The site on this bacterial winged helix DNA-binding domain-containing protein posed a mixed chemical problem. Its helices and strands placed lysines and acidic residues beside aromatic and aliphatic side chains, so a binder had to cover nonpolar surface without burying unpaired charges. The binder was a nanobody, and residues were numbered sequentially along each chain, not by an antibody scheme. All structures and effects on binding were computed from models of the interface, not measured.

Target: MDINSIPDIFQSKLRIAIVAALITGEKTFKEVKEVTGATDGNLSIHLSKLEGAGYIEIYKDFFNNKPRTRYNLTDKGKSEFVEYVNKLDSIIKSHGFHN

Starting nanobody: EVQLLESGGGLVQPGGSLRLSCAASGFTISSYDTSWVRQAPGKGPEWVSGIFSKGGTIYYADSVQGRFTISRDNSKNTLYLQMNSLRAEDTAVYYCARLVPYRGGDDGFNDYIDSRGQGTLVTVSS

Predicted complex (target, then binder):
């Protein structure tokens, strides 16, 4: 495996957890916090990093007469996460974890 | 220091008009989601209208659609609410608010008011 092919964004346990949480679809801040177990401040920082890197996008709407904010994976975020998972799976299969 | 100062409220007859202003300081108004929120006596807060910072999309509550118009002047760092065809049920204290996507304790999935002013009273009475 080429270690340099792993995006820096995936070097954080929390950023991996956020991306994994969003695989199933868009979520609010509260929903991402519930899935990841992160604190408000820490989650906010890592959501900003993911958005800045183009991995997530922020959707805002007015639903049931209330404003809300939701987070979703971009095509880039989904594609690069799937690639990362496939690389890890390949390592497991090629290094003796299967007979 | 983040501050929001509402003005322009008053007593007006049904069918009348008022224009509310909200002078913001300590932050750039176009960089945040901002809203007008009102609270009638004995009731909880109700979102009236707002502008999302991303893309500048504007929203209105169903109860005010077609009667109220939100706008902002970025050079003056000021949010406005033009209220036409006022009704008795529009009577409330009107607050200007800066929003964030979350602050704990709420059961819902809606944005949270991070900062607001002291409000300006609008009374619609014959």
């Amino acid at each position: 495996m080429d270690i340099n092919s792993i995006p820096d964004i995936f070097q954080s346990k929390l950023r991996i957890a956020i991306v994994a949480a969003l695989i199933t679809g868009e979520k609010t801040f509260k929903e991402v916090k519930e899935v990841t177990g992160a604190t408000d401040g820490n989650l906010s920082i890592h959501l900003s990093k993911l958005e800045g890197a183009g991995y997530i996008e922020i959707y805002k709407d007015f639903f049931n007469n209330k404003p809300r904010t939701r987070y979703n994976l971009t095509d880039k975020g989904k594609s690069e996460f799937v690639e990362y998972v496939n690389k890890l799976d390949s390592i497991i299969k090629s290094h003796g974890f299967h007979n | 220091e983040v501050q929001l100062l509402e003005s322009g409220g008053g007593l007006v007859q049904p069918g009348g008009s008022l224009r509310l202003s909200c002078a913001a300081s300590g932050f750039t108004i176009s960089s945040y989601d901002t809203s007008w929120v009102r609270q009638a006596p004995g009731k909880g807060p109700e979102w009236v209208s707002g502008i999302f910072s991303k893309g500048g999309t504007i929203y209105y509550a169903d109860s005010v659609q077609g009667r109220f118009t939100i706008s902002r002047d970025n050079s003056k760092n000021t949010l406005y609410l033009q209220m036409n065809s006022l009704r008795a049920e529009d009577t409330a204290v009107y607050y200007c608010a800066r929003l964030v996507p979350y602050r704990g304790g709420d059961d819902g999935f809606n944005d949270y008011i991070d900062s607001r002013g002291q409000g300006t009273l609008v009374t619609v009475s014959s």

## Mutant 1: position 59

Mutating Y to Q at position 59, in CDR2, was predicted to impair binding relative to the starting design. The tyrosine had rested against target F62 and P67, whereas the mutant could not be placed reliably. A polar amide was probably a poor substitute against those rings.

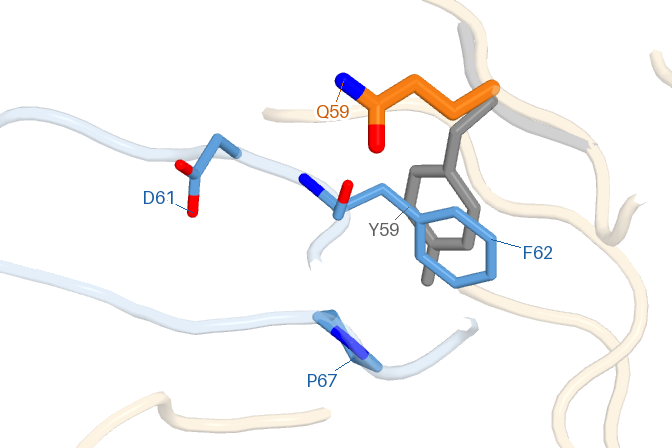
Y (gray) to Q (orange) at position 59, overlaid on the earlier pose, with target D61, F62 and P67 in blue. Throughout, dashed lines are the polar contacts of just the one model drawn; the text goes by what most predictions agree on, which may be fewer bonds.

## Mutant 2: position 33

With D to Y at position 33, in CDR1, the nanobody ranked worse. The aspartate had formed a salt bridge with target K60, which neutral tyrosine could not replace. No dependable binding geometry emerged, so this explanation remained an inference.

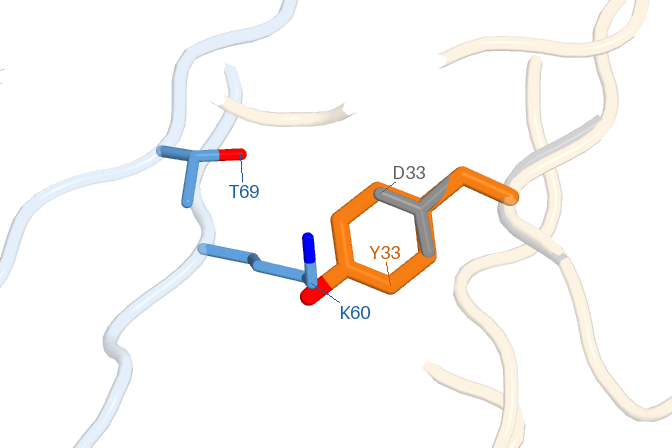
D to Y at position 33, overlaid on the earlier pose, with target K60 and T69.

## Mutant 3: position 101

The CDR3 mutant carrying P to K at position 101 was predicted to bind more weakly. Proline had lain against target T69, and the lysine's contacts were uncertain. It may have loosened the loop or brought unwelcome positive charge near target K60.

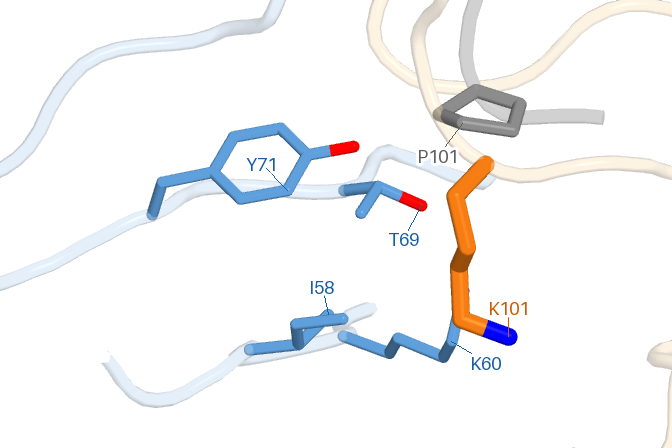
P to K at position 101, overlaid on the earlier pose, with target I58, K60, T69 and Y71.

## Mutant 4: position 54

Changing K to W at position 54, in CDR2, gave a design that ranked worse. The lysine had only grazed target I58, and the mutant had no trustworthy placement. Perhaps the bulky indole fitted poorly at this edge of the interface.

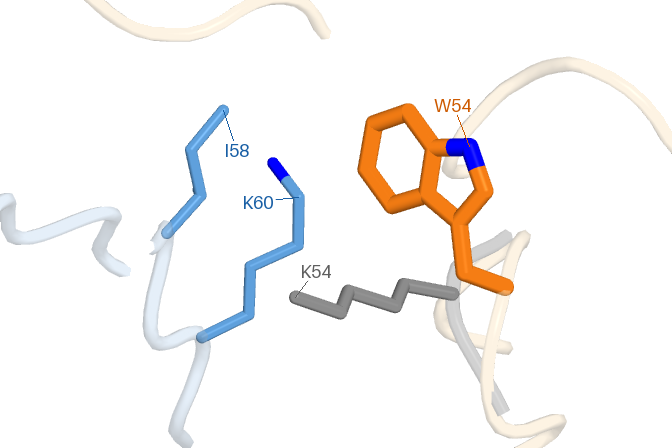
K to W at position 54, overlaid on the earlier pose, with target I58 and K60.

## Mutant 5: position 33

Weaker binding was predicted for D to W at position 33. The new complex was uncertain, but tryptophan, like tyrosine, removed the charge that paired with target K60. A larger aromatic surface apparently did not compensate.

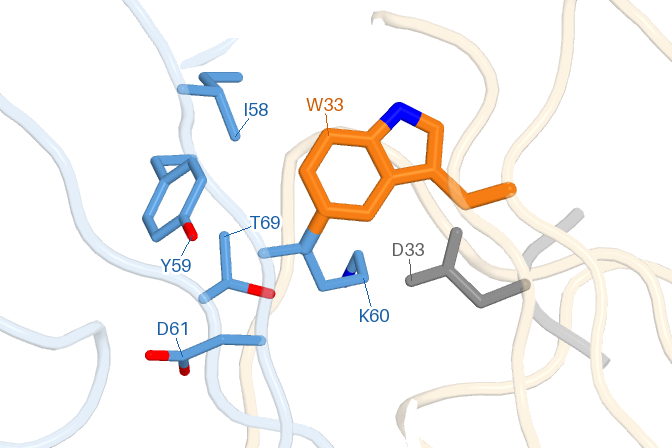
D to W at position 33, with target I58, Y59, K60, D61 and T69.

## Mutant 6: position 52

The mutation F to E at position 52, in CDR2, was predicted to impair binding. Phenylalanine had covered target K60, D61 and P67, while glutamate's contacts could not be assigned. Lost nonpolar surface and repulsion from target D61 plausibly outweighed any attraction to the lysine.

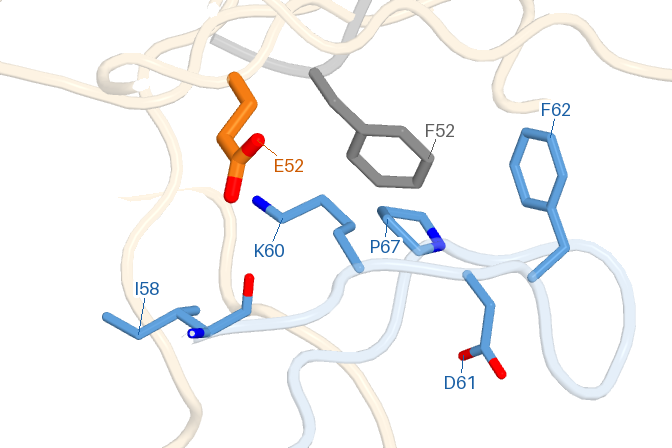
F to E at position 52, with target K60, D61, F62 and P67.

## Mutant 7: position 59

Substituting Y to V at position 59 also ranked worse, and left the binding geometry unresolved. Valine was nonpolar but probably too short to span target F62 and P67 as tyrosine had.

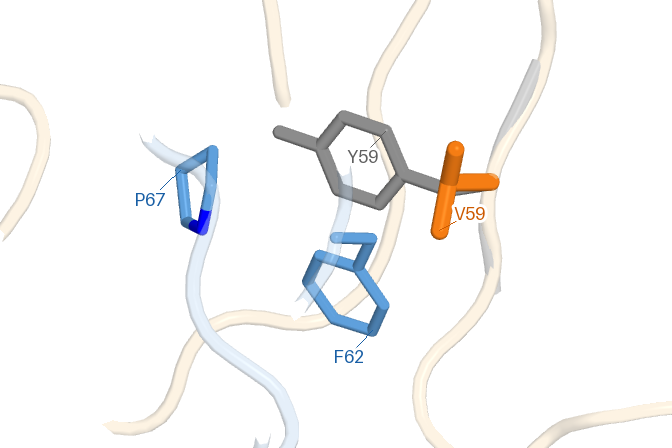
Y to V at position 59, overlaid on the earlier pose, with target F62 and P67.

## Mutant 8: position 54

With K to V at position 54, the nanobody was predicted to bind more tightly and became the best design so far. Lysine had skimmed target I58, valine skimmed target K60, and binder Y102 lost its contact with target D40. These contacts did not explain the gain, although removing a positive charge near target K60 without adding tryptophan's bulk may have helped.

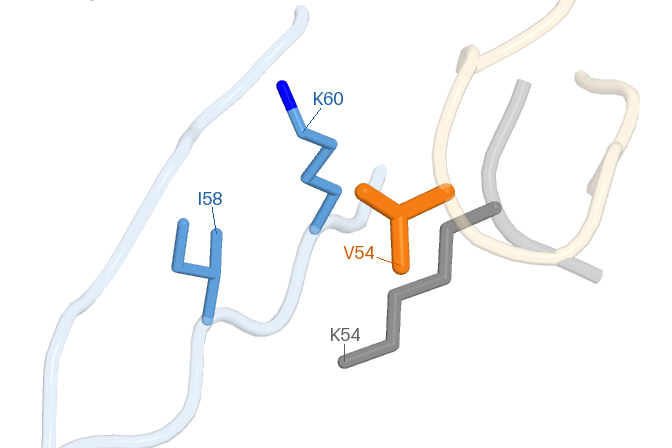
K to V at position 54, with target I58 and K60.

## Mutant 9: position 59

On the V54 design, Y to M at position 59 ranked far worse. No convincing arrangement replaced the tyrosine's contact with target F62 and P67. Methionine offered length and hydrophobicity, which suggested that the flat ring itself mattered.

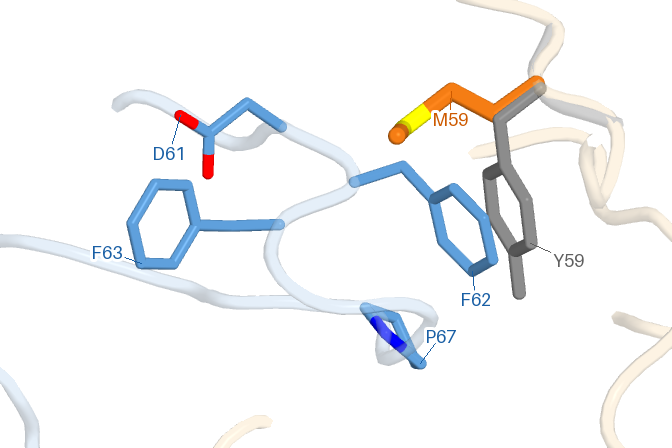
Y to M at position 59, overlaid on the earlier pose, with target D61, F62, F63 and P67.

## Mutant 10: position 100

Mutating V to H at position 100, in CDR3, was predicted to improve binding greatly, and H100 joined V54 in the best design so far. Valine had made no consistent target contact, and histidine only brushed target S44 and K60, but the nanobody shifted on the site.

Binder P101 traded its contact with target T69 for a backbone hydrogen bond to target K60, and binder Y102 left target K30 and reached target L47. Binder D62 recovered a backbone hydrogen bond to target N65 seen in the starting design, while binder W47 lost contact with target F62. The gain probably came from this rearrangement more than from the histidine's own contacts.

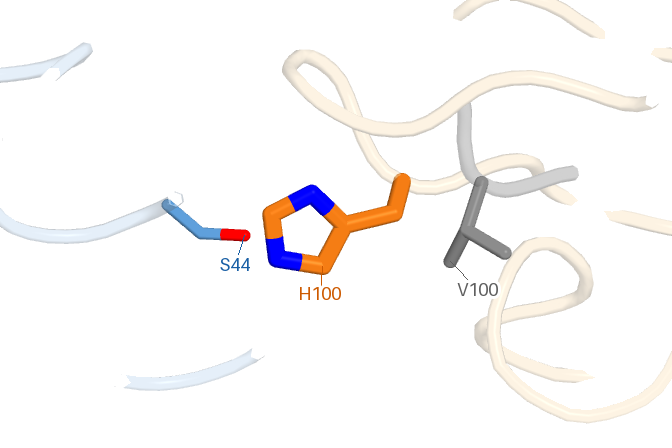
V to H at position 100, with target S44.

## Mutant 11: position 101

Against the design carrying V54 and H100, P to G at position 101 ranked worse. Glycine kept the backbone hydrogen bond to target K60, but binder D106 lost its hydrogen bond to target T28. Since lysine had also fared worse here, proline's rigidity may have helped shape CDR3.

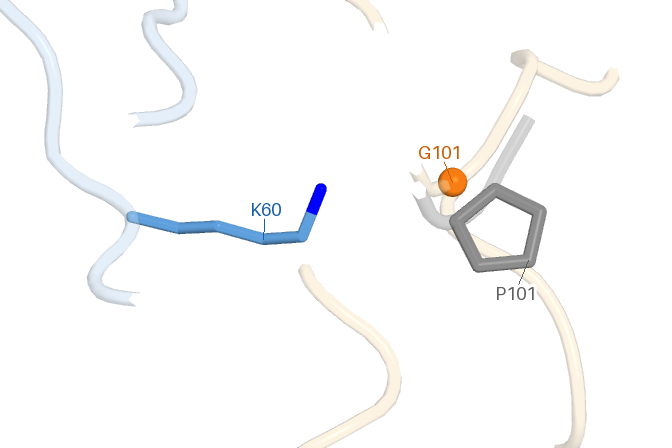
P to G at position 101, with target K60.

## Mutant 12: position 59

Changing Y to W at position 59 left predicted binding about the same, and tyrosine was kept. Tryptophan lay against target F62 and P67 just as tyrosine had. This fitted a preference for an aromatic face, although the nonaromatic replacements had been tried on earlier designs.

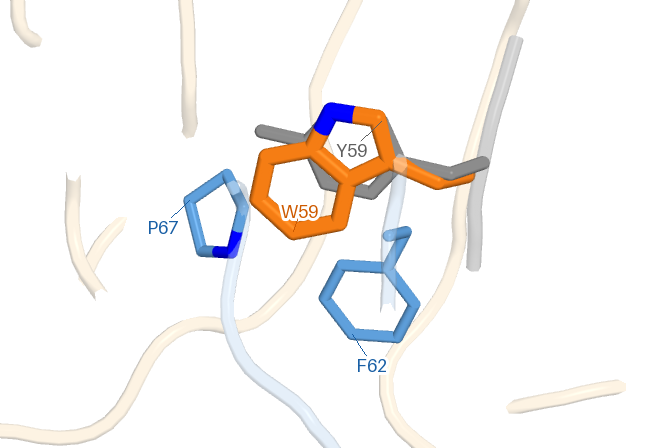
Y to W at position 59, with target F62 and P67.

## Mutant 13: position 106

The mutant with D to N at position 106, in CDR3, was predicted to bind worse. Aspartate had hydrogen-bonded to target T28 and leaned on target K30, whereas asparagine made only glancing contact with target K30 and K66. The two side chains were similar in size, so the lost negative charge was the likely cause.

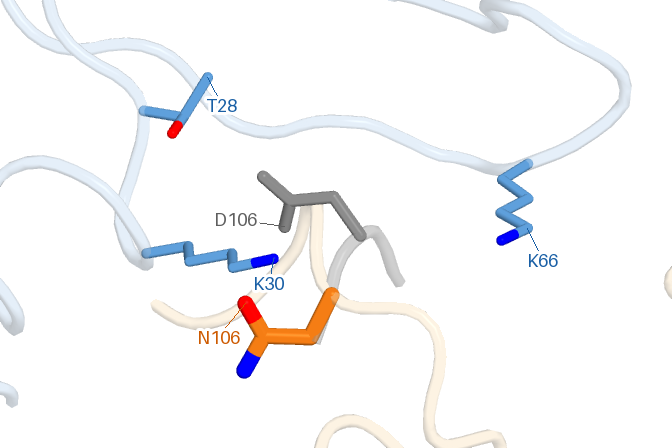
D to N at position 106, with target T28, K30 and K66.

## Mutant 14: position 33

Repeated on the best design so far, D to Y at position 33 ranked far worse. Tyrosine sat against target K60, but the salt bridge was gone. Binder Y59 also lost contact with target P67, and binder D106 lost its hydrogen bond to target T28. Simply touching the lysine seemed no substitute for pairing with its charge.

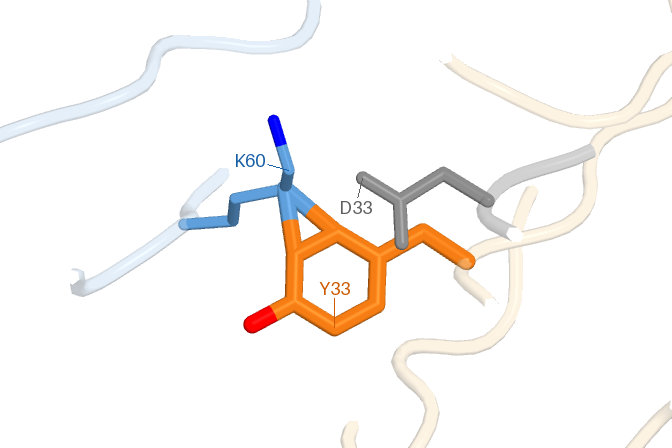
D to Y at position 33, with target K60.

## Mutant 15: position 100

After H to N at position 100, predicted binding was essentially unchanged, and histidine stayed. Asparagine lacked the histidine's faint contacts with target S44 and K60, and binder Y102 lost a hydrogen bond to target E51. The earlier gain may therefore have come from replacing the branched, nonpolar valine rather than from the imidazole specifically.

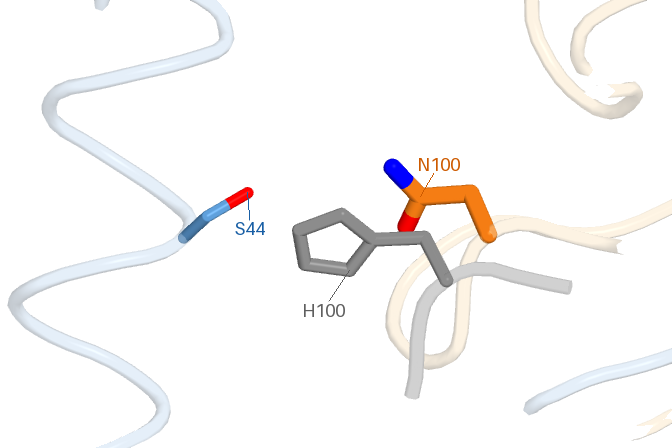
H to N at position 100, with target S44.

## Mutant 16: position 103

The mutation R to Y at position 103, in CDR3, was predicted to impair binding severely. Tyrosine preserved the contacts with target F29 and D40 and the backbone hydrogen bond to target T69. However, the hydrogen bond to target S44 disappeared, as did that between binder D106 and target T28. Arginine's positive charge probably also suited the acidic target D40.

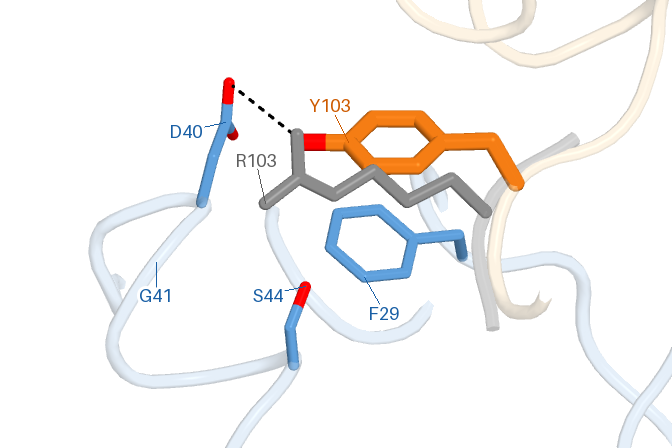
R to Y at position 103, with target F29, D40, G41 and S44.

## What the predictions favored

The best design overall was mutant 10, carrying K to V at position 54 and V to H at position 100. It ranked far better than the start, and its interface was modelled with confidence.

Final nanobody: EVQLLESGGGLVQPGGSLRLSCAASGFTISSYDTSWVRQAPGKGPEWVSGIFSVGGTIYYADSVQGRFTISRDNSKNTLYLQMNSLRAEDTAVYYCARLHPYRGGDDGFNDYIDSRGQGTLVTVSS

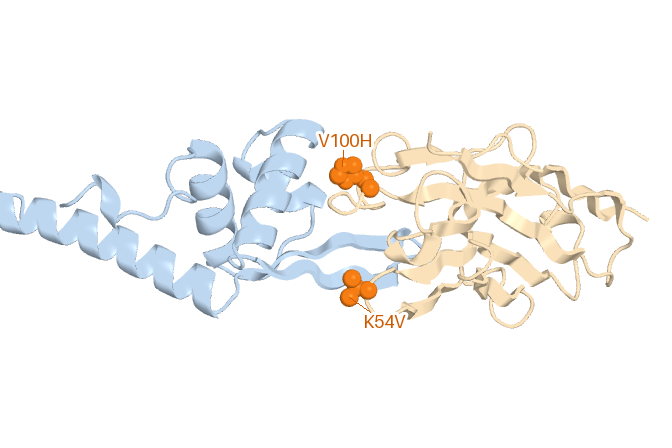
The final complex, with the target in pale blue, the nanobody in pale orange and its V54 and H100 side chains as orange spheres.

Along the target's strands, the predictions favored an acidic binder residue at 33 to pair with target K60, phenylalanine at 52 over target K60, D61 and P67, and tyrosine or tryptophan at 59 against target F62 and P67. In CDR3 they favored proline at 101, arginine at 103 beside target F29, D40 and S44, and aspartate at 106 beside target T28 and K30. Binder Y102 nestled among target L47, E51, I58 and Y71, although no mutation tested it.

Both predicted gains came from positions with little direct contact, where compact valine suited 54 and polar histidine or asparagine suited 100. The changes to avoid were aromatics at 33 or 103, tryptophan at 54, loss of the rings at 52, 59 or 101, and removal of the charge at 106.